Biochemist: How does an antibody grip a surface where acidic side chains and an arginine sit among nonpolar residues and exposed backbone? Polar groups give up water when buried and need partners in return. That is the problem at this site on a tail protein from Pseudomonadota.

The target sequence is: MASTYITATGDALDLICLRAYGVQAGAVAQVLEANPEIADIAHRLPAGVEIILPDLAVQDQARQPVRLWD

The starting antibody Fv is: VH: EVQLVESGGGLVKPGGSLRLSCAASGFTFSDHWMHWVRQTPEKRLEWVATIQKDGNLPYFPDSVKGRFTISRDNAKNSLYLQMNSLRAEDTAVYYCARQAASTSSEFGLYIDVWGQGTTVTVSS VL: DIVMTQTPLSLSVTPGQPASISCKSSQRLTLGKRYTFLNWYLQKPGQSPQLLIYYASNRASGVPDRFSGSGSGTDFTLKISRVEAEDVGVYYCMQTWDYPYTFGGGTKVEIK

Computed backbone of the complex, before any changes:
């Protein structure tokens, strides 16, 4: 299930992805696909931007899920 | 035609309360973040509150935090501002303001439509 | 808080002449190429504010092309190439980079 994150000033998409998904290669690219309008400023975002966080757990179905938000 | 119509302003004594309403029409209200902005007698504009399109996570400046609440009813196309513990410095014209909707090619982080305003006077 | 400083405070212009308004921010409002979190509004006498320019340089729908916005970083300019009677009012810049959102103090434009 996709979720929505609302940015704080100075957020960087790579750190948002790290908090949401853990250390996973390719997460930033997939989030950019869902949020193409932020590509220019992905390294430093203003406050109040809605970021769609797609569900990436499906790509790991062959492995046990890792809990990243505990 | 896109319209925002505020109501509920008036004269109130310090420490009193008022509730402002904003009726929206001519657009899909639930697609837009909404704001309240006030204009002081000195003509300064001050942002007062923000609410997300689903009614969650309100934002306020320190000057009104804890005294004002913002809410919306998307079924009624209405935005509200509850103002408690009013002070003389809250005297202003209060505007309902619409944030531009985001698209897949451009997000809207700016106010694009303002209401007519409703006047609040806090005086003893 | 981000401080927005407008100059001049007021401006008297002969009809048909150009006008220029400066807005300076205490922090950078441009980080990428597409977005500068600076907007311009006009409040005509007896009216509510209306959007003129969003993201520093984009004219809002219905705004005449005699209005143009420019600038980046912390320094921004609104220009009116040929002032008309209906351009009278108070012009405000606004930043949307960070809460609290803040406005410039306004620039009053009059016809002399």
């Amino acid at each position: 299930m996709a979720s929505t994150y609302i940015t704080a000033t100075g957020d960087a998409l790579d750190l948002i992805c790290l908090r949401a998904y853990g250390v996973q290669a390719g997460a930033v690219a997939q989030v950019l696909e869902a949020n193409p309008e932020i590509a220019d400023i992905a390294h430093r975002l203003p406050a109040g931007v809605e970021i769609i966080l797609p569900d990436l757990a499906v790509q790991d179905q062959a492995r046990q899920p890792v809990r990243l938000w505990d | 035609e896109v319209q925002l119509v505020e109501s509920g302003g008036g004269l109130v004594k310090p420490g009193g309360s008022l509730r402002l309403s904003c009726a929206a029409s001519g657009f899909t209200f639930s697609d837009h973040w909404m704001h309240w902005v006030r204009q002081t007698p000195e003509k300064r504009l001050e942002w007062v509150a923000t609410i997300q399109k689903d009614g969650n996570l309100p934002y306020f400046p320190d000057s009104v935090k804890g005294r004002f609440t913002i809410s919306r009813d998307n079924a009624k196309n209405s935005l509200y501002l509850q103002m408690n513990s009013l002070r003389a410095e809250d005297t202003a014209v209060y505007y309902c303001a619409r944030q531009a909707a985001s698209t897949s090619s451009e997000f809207g982080l700016y106010i694009d439509v303002w209401g007519q305003g409703t006047t609040v006077t806090v005086s003893s | 808080d981000i401080v927005m400083t407008q100059t001049p405070l007021s401006l008297s212009v002969t009809p048909g002449q150009p006008a220029s308004i400066s807005c300076k921010s205490s922090q950078r409002l441009t980080l990428g190429k597409r977005y500068t979190f600076l907007n311009w509004y006009l409040q005509k006498p007896g009216q509510s504010p209306q959007l003129l320019i969003y993201y520093a340089s984009n004219r809002a729908s219905g705004v005449p092309d005699r209005f143009s916005g420019s600038g980046s970083g912390t320094d921004f300019t609104l220009k009116i190439s040929r002032v008309e009677a209906e351009d009278v009012g108070v012009y405000y810049c606004m930043q949307t980079w960070d809460y609290p959102y803040t406005f410039g103090g306004g620039t009053k434009v009059e016809i002399k």

Structural biologist: The structures and outcomes here all come from computation, and none has been checked by experiment. H: and L: mark the antibody's heavy and light chains, target residues have no prefix, and numbering is sequential along each chain. Each round is compared with the template, the best design so far.

Biochemist: What does L:Tyr101→Arg do?

Structural biologist: It is expected to enhance affinity, and it enters the template. The tyrosine, in CDR-L3, only grazes Ala47, whereas arginine hydrogen-bonds to that residue's backbone. A long, flexible donor probably reaches the carbonyl more easily.

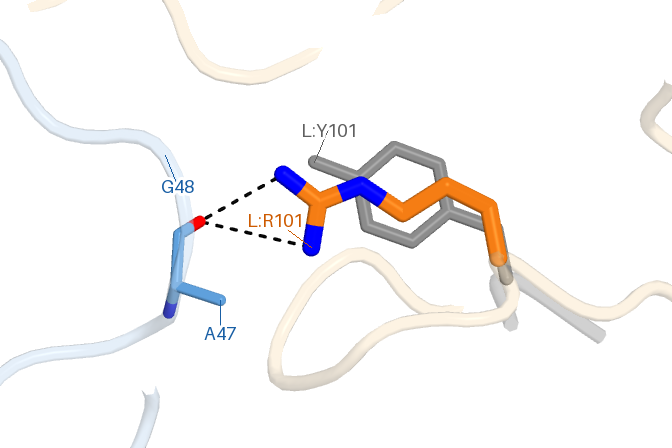
L:Tyr101→Arg is shown beside Ala47 and Gly48, with the old side chain gray, the new one orange and target residues blue. Dashes in these pictures mark polar contacts in a single prediction; the text counts only contacts that most of the models share.

Biochemist: And H:Gln52→Asn, in CDR-H2?

Structural biologist: It is predicted to be neutral, so the template stays. The shorter amide loses glutamine's contact with Ile6, but H:Leu57 now rests against Ile6, which may compensate.

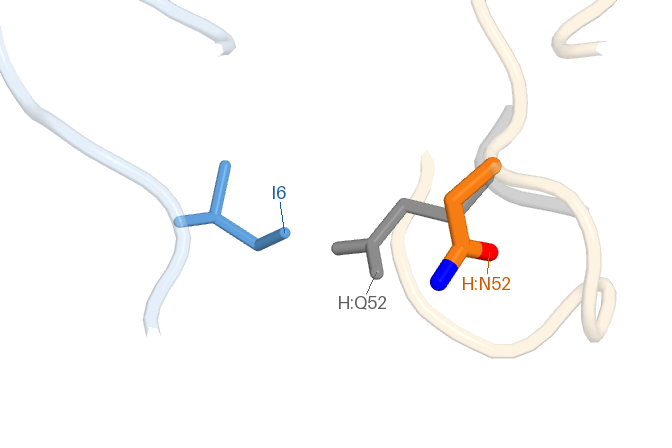
H:Gln52→Asn is shown with target Ile6.

Biochemist: What about L:Arg101→Thr?

Structural biologist: Predicted binding is much weaker, and arginine stays. The variant has no reliable binding geometry from which to read contacts. Threonine is presumably too short to replace the bond to the Ala47 backbone.

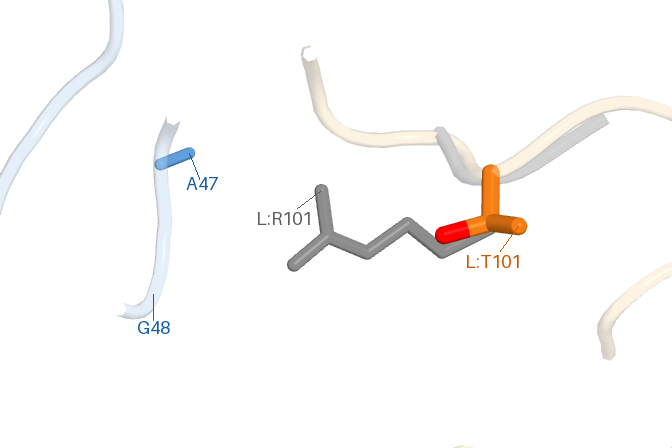
L:Arg101→Thr is shown near target Ala47 and Gly48.

Biochemist: How does L:Gly32→Gln fare in CDR-L1?

Structural biologist: It ranks lower and is dropped. Glycine just brushes Asp40 and Ile41, while glutamine lies against Asp40 and bonds to its backbone, and L:Arg34 gains a salt bridge there. However, L:Lys33 loses its backbone bond to Asp40, and H:Trp33 loses both packing and a hydrogen bond with Glu50. Those losses may outweigh the local gains.

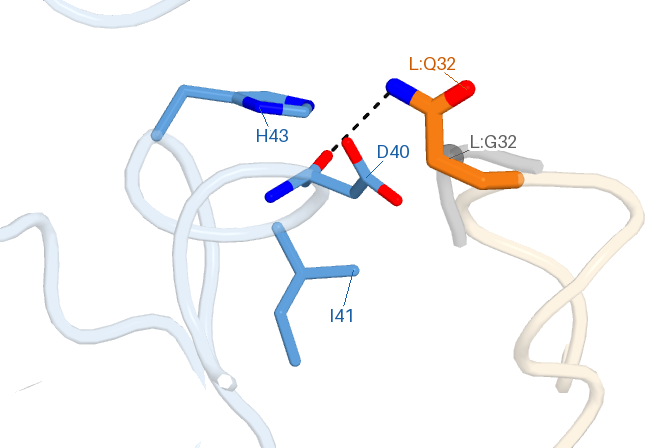
L:Gly32→Gln is shown with target Asp40, Ile41 and His43.

Biochemist: What happens with H:Lys53→His + L:Thr96→Asp?

Structural biologist: Predicted affinity is far lower, so neither is kept. In the template, the CDR-H2 lysine forms a salt bridge with Glu50, and the CDR-L3 threonine skims Pro46 and Ala47. The variant cannot be placed with confidence. Mostly uncharged histidine could forfeit the bridge, and aspartate could put a charge against nonpolar groups, but their effects cannot be separated.

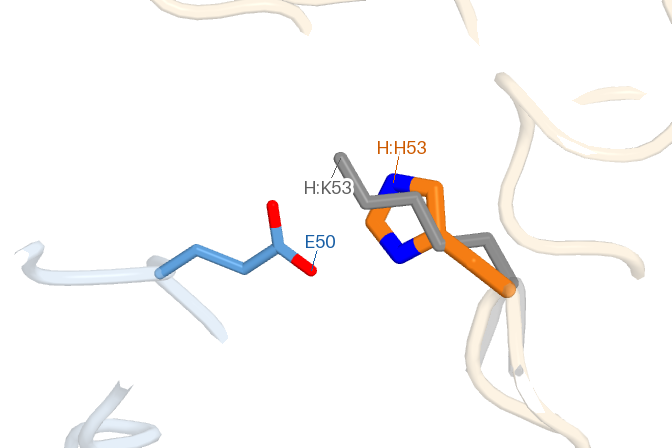
H:Lys53→His is shown by target Glu50, with the variant overlaid on the template's pose.

Biochemist: And H:Leu57→Asp + L:Gly32→Ser?

Structural biologist: Predicted binding is much stronger, and both join the template. Serine fits against Asp40 and hydrogen-bonds to it, where glycine hardly made contact. H:Phe107 gains packing with Pro46, as does L:Leu31 with Ile41, and L:Arg34 bonds to the Glu37 backbone, although the L:Lys33 and L:Arg34 backbones let go of Asp40.

A small hydroxyl may fit here better than glutamine's longer arm. Still, serine cannot take sole credit, even though neither residue at H:57, in CDR-H2, has a lasting target contact.

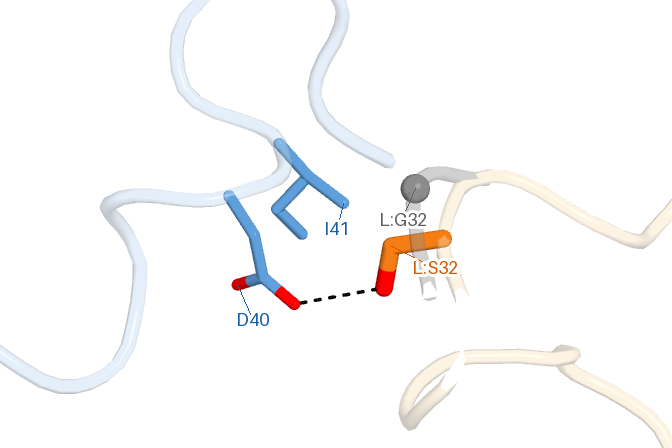
L:Gly32→Ser is shown beside target Asp40 and Ile41.

Biochemist: What comes of L:Ser32→Arg + L:Phe37→Arg?

Structural biologist: The pair is predicted to be strongly deleterious and is set aside. No dependable complex emerges. It replaces both the serine bonded to Asp40 and a CDR-L1 ring lying against Pro46, so I suspect that bulky cations fit poorly here, despite the nearby acid.

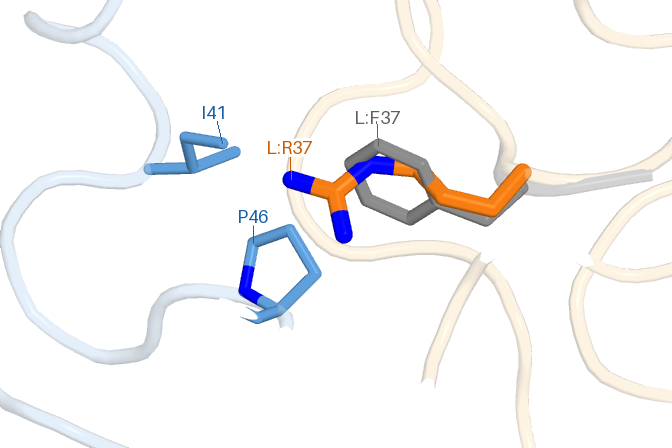
L:Phe37→Arg is shown with target Ile41 and Pro46, with the variant superimposed on the template's pose.

Biochemist: How about H:Phe107→Ile + L:Leu31→Phe?

Structural biologist: That ranks higher and becomes the template. In CDR-H3, phenylalanine touches Glu37, Ile38, Ile41, Pro46 and Val49, while isoleucine keeps Glu37 and Val49. The new CDR-L1 ring retains leucine's contact with Arg44 but not with Ile41. An aromatic face can pair well with arginine, though the contacts alone don't explain the gain.

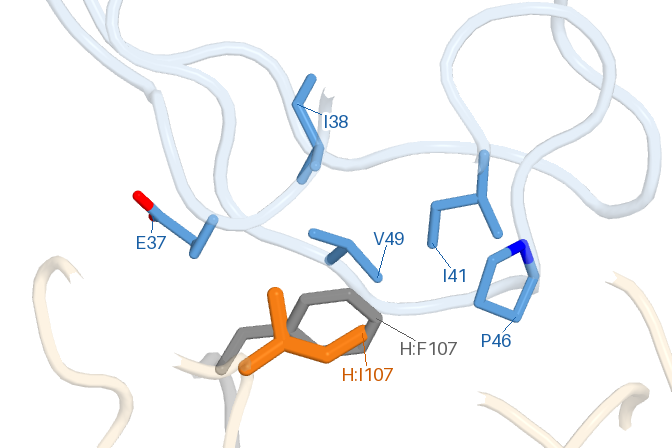
H:Phe107→Ile is shown among target Glu37, Ile38, Ile41, Pro46 and Val49.

Biochemist: What does H:Ser104→Thr + H:Ile107→Arg give?

Structural biologist: It is expected to reduce affinity sharply, so the template stands. Either residue at H:104 merely grazes Pro36 and Glu37. Arginine keeps the Val49 contact and bonds to the Glu50 backbone, but loses the packing against Glu37. That bond may not repay the cost of partly burying a charge.

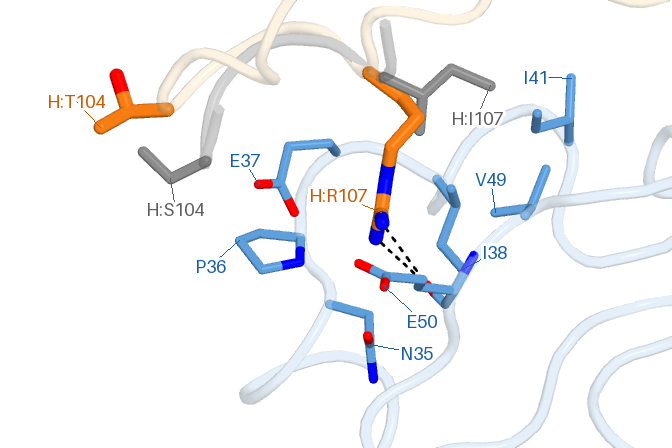
H:Ser104→Thr + H:Ile107→Arg is shown with target residues including Pro36, Glu37, Val49 and Glu50.

Biochemist: And L:Tyr35→Leu + L:Asp98→Thr?

Structural biologist: This variant ranks far lower and is discarded. In CDR-L3, threonine preserves aspartate's packing and hydrogen bond with Thr9. In CDR-L1, leucine still meets Ile41 but lacks tyrosine's Asp40 contact and its bond to the Glu37 backbone, and L:Arg34 loses the same interactions. That points to the tyrosine, without isolating it.

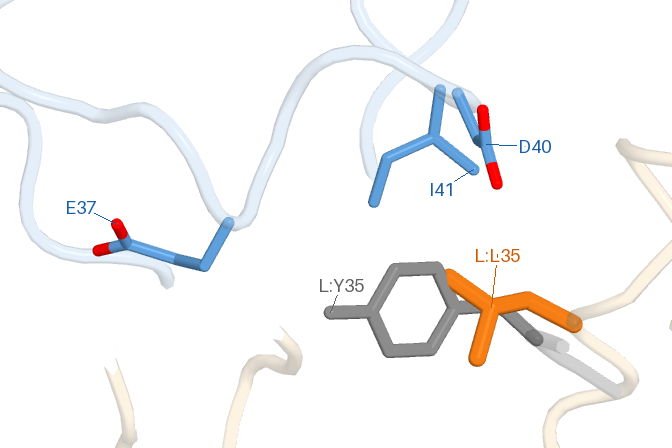
L:Tyr35→Leu is shown with target Glu37, Asp40 and Ile41.

Biochemist: What about H:Leu109→Lys alone?

Structural biologist: Predicted affinity is much lower, and leucine remains. This CDR-H3 residue sits against Pro46, whose nonpolar ring offers nothing to an ammonium group. That mismatch is an inference, since the variant's placement is uncertain.

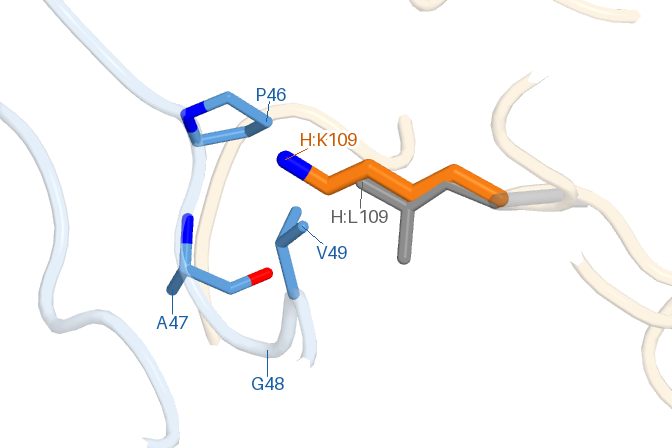
H:Leu109→Lys is shown near target Pro46, Ala47, Gly48 and Val49, with the variant overlaid on the template's pose.

Biochemist: And H:Ile107→Leu?

Structural biologist: Predicted binding is essentially unchanged, so isoleucine stays. Leucine keeps Glu37 and Val49 and adds Ile38. Nonpolar character seems to matter more here than exact branching.

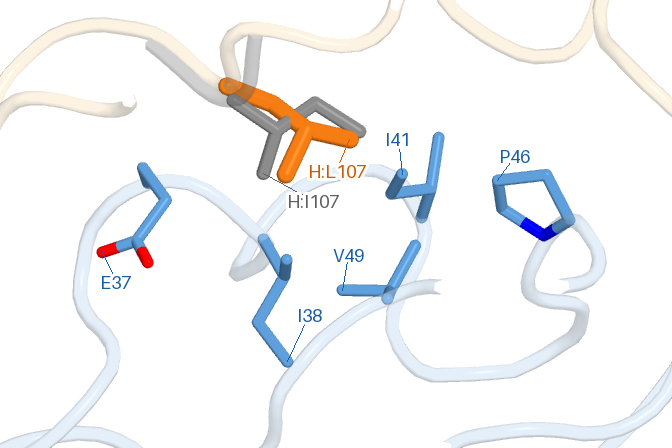
H:Ile107→Leu is shown with target Glu37, Ile38, Ile41, Pro46 and Val49.

Biochemist: Where does H:Ser104→Asp + L:Tyr99→Pro land?

Structural biologist: It ranks lower, and neither mutation is kept. Aspartate engages more closely than serine, meeting Pro36 and making a backbone-to-backbone bond with Glu37, but it brings negative charges together. Proline, in CDR-L3, touches Ala47 as tyrosine does, yet L:Arg101 loses its bond there. Repulsion, the lost bond or both could be responsible.

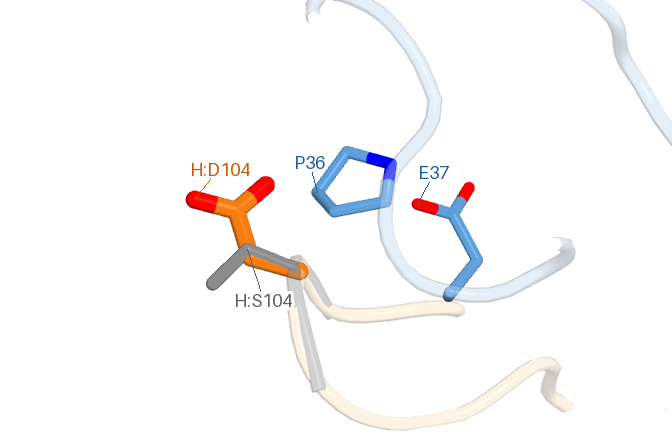
H:Ser104→Asp is shown beside target Pro36 and Glu37.

Biochemist: What follows from H:Ser105→Tyr + L:Trp97→Asp?

Structural biologist: The pair is predicted to be neutral, leaving the template as it is. Both residues at H:105 only skim Glu37. In CDR-L3, aspartate gives up tryptophan's packing across Thr9, Gly10, Arg44, Leu45 and Pro46, but keeps the backbone bond with Ala47 and forms a salt bridge with Arg44. Charge pairing may offset the lost surface.

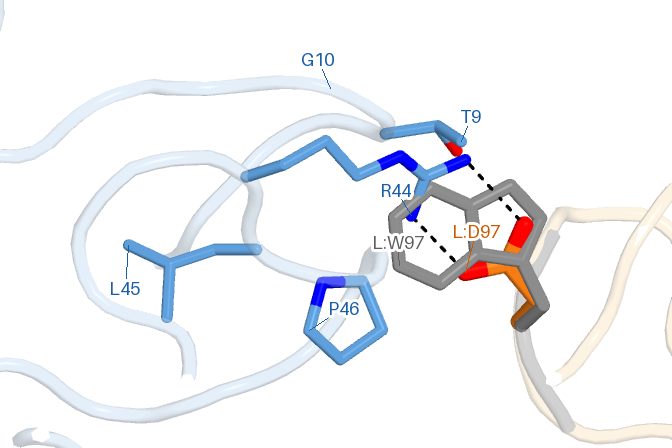
L:Trp97→Asp is shown with target Thr9, Gly10, Arg44, Leu45 and Pro46.

Biochemist: And L:Arg34→Gly + L:Asp98→Asn?

Structural biologist: Predicted binding is far weaker, so both are dropped. Asparagine maintains the Thr9 contacts. Glycine loses arginine's salt bridge and packing with Asp40 and its bond to the Glu37 backbone. The L:Ser32 bond and L:Tyr35 packing with Asp40 also vanish, suggesting that the arginine helps organize CDR-L1.

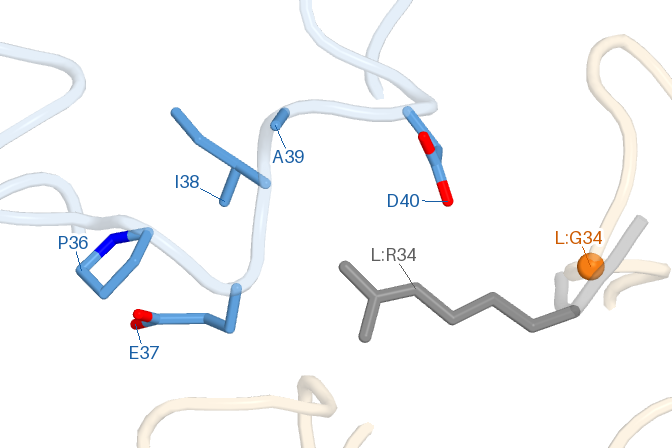
L:Arg34→Gly is shown alongside target Pro36 through Asp40.

Biochemist: How does H:Ser105→Asn + L:Tyr35→Asn compare?

Structural biologist: It is expected to reduce affinity and is not adopted. H:105 stays at the fringe of Glu37. L:Asn35 keeps Ile41 but, like leucine earlier, loses Asp40 and the Glu37 backbone, while L:Ser32 and L:Arg34 lose hydrogen bonds too. H:Ile107 gains contacts with Ile38 and Ile41, apparently without making up the difference.

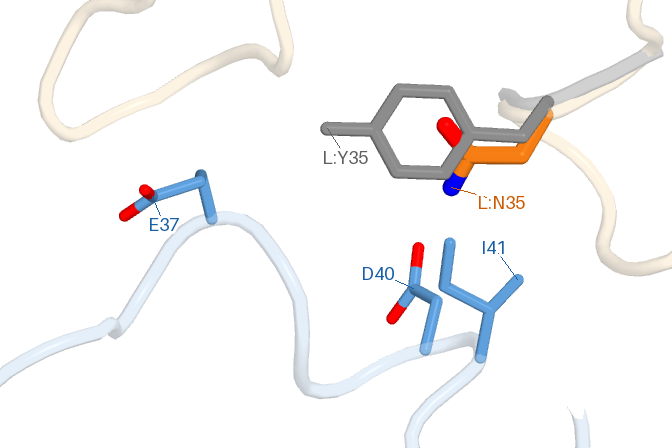
L:Tyr35→Asn is shown near target Glu37, Asp40 and Ile41.

Biochemist: Which design ranks highest overall?

Structural biologist: The one carrying H:Leu57→Asp + H:Phe107→Ile + L:Leu31→Phe + L:Gly32→Ser + L:Tyr101→Arg. Its predicted binding is much stronger than the starting Fv's, and its interface is modelled with confidence.

Its sequence is: VH: EVQLVESGGGLVKPGGSLRLSCAASGFTFSDHWMHWVRQTPEKRLEWVATIQKDGNDPYFPDSVKGRFTISRDNAKNSLYLQMNSLRAEDTAVYYCARQAASTSSEIGLYIDVWGQGTTVTVSS VL: DIVMTQTPLSLSVTPGQPASISCKSSQRLTFSKRYTFLNWYLQKPGQSPQLLIYYASNRASGVPDRFSGSGSGTDFTLKISRVEAEDVGVYYCMQTWDYPRTFGGGTKVEIK

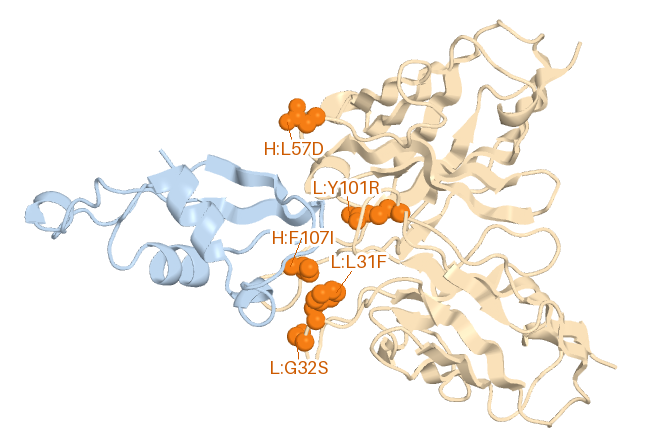
The whole final complex is shown with the target pale blue, the binder pale orange and side chains that differ from the start as orange spheres.

Biochemist: So what does this target want from a binder?

Structural biologist: The predictions favor well-placed polar partners around nonpolar packing. The clearest case is a long donor, L:Arg101, at the Ala47 backbone. Around Glu37 and Asp40, they favor a small hydroxyl at L:32, arginine at L:34 and tyrosine at L:35, although that evidence comes from paired mutations. H:Lys53 and H:Trp33 serve Glu50. Nonpolar H:Leu109 and L:Phe37 cover Pro46, isoleucine or leucine at H:107 meets Val49, and L:Phe31 and L:Trp97 lie against Arg44, where an acid at L:97 may be an alternative.

They disfavor charges at H:109 and probably at H:107 and L:37, long side chains at L:32, and possibly an acid beside Glu37. They also argue against shortening the side chains that reach the target's backbone, or adding a contact at the expense of the existing hydrogen-bond network.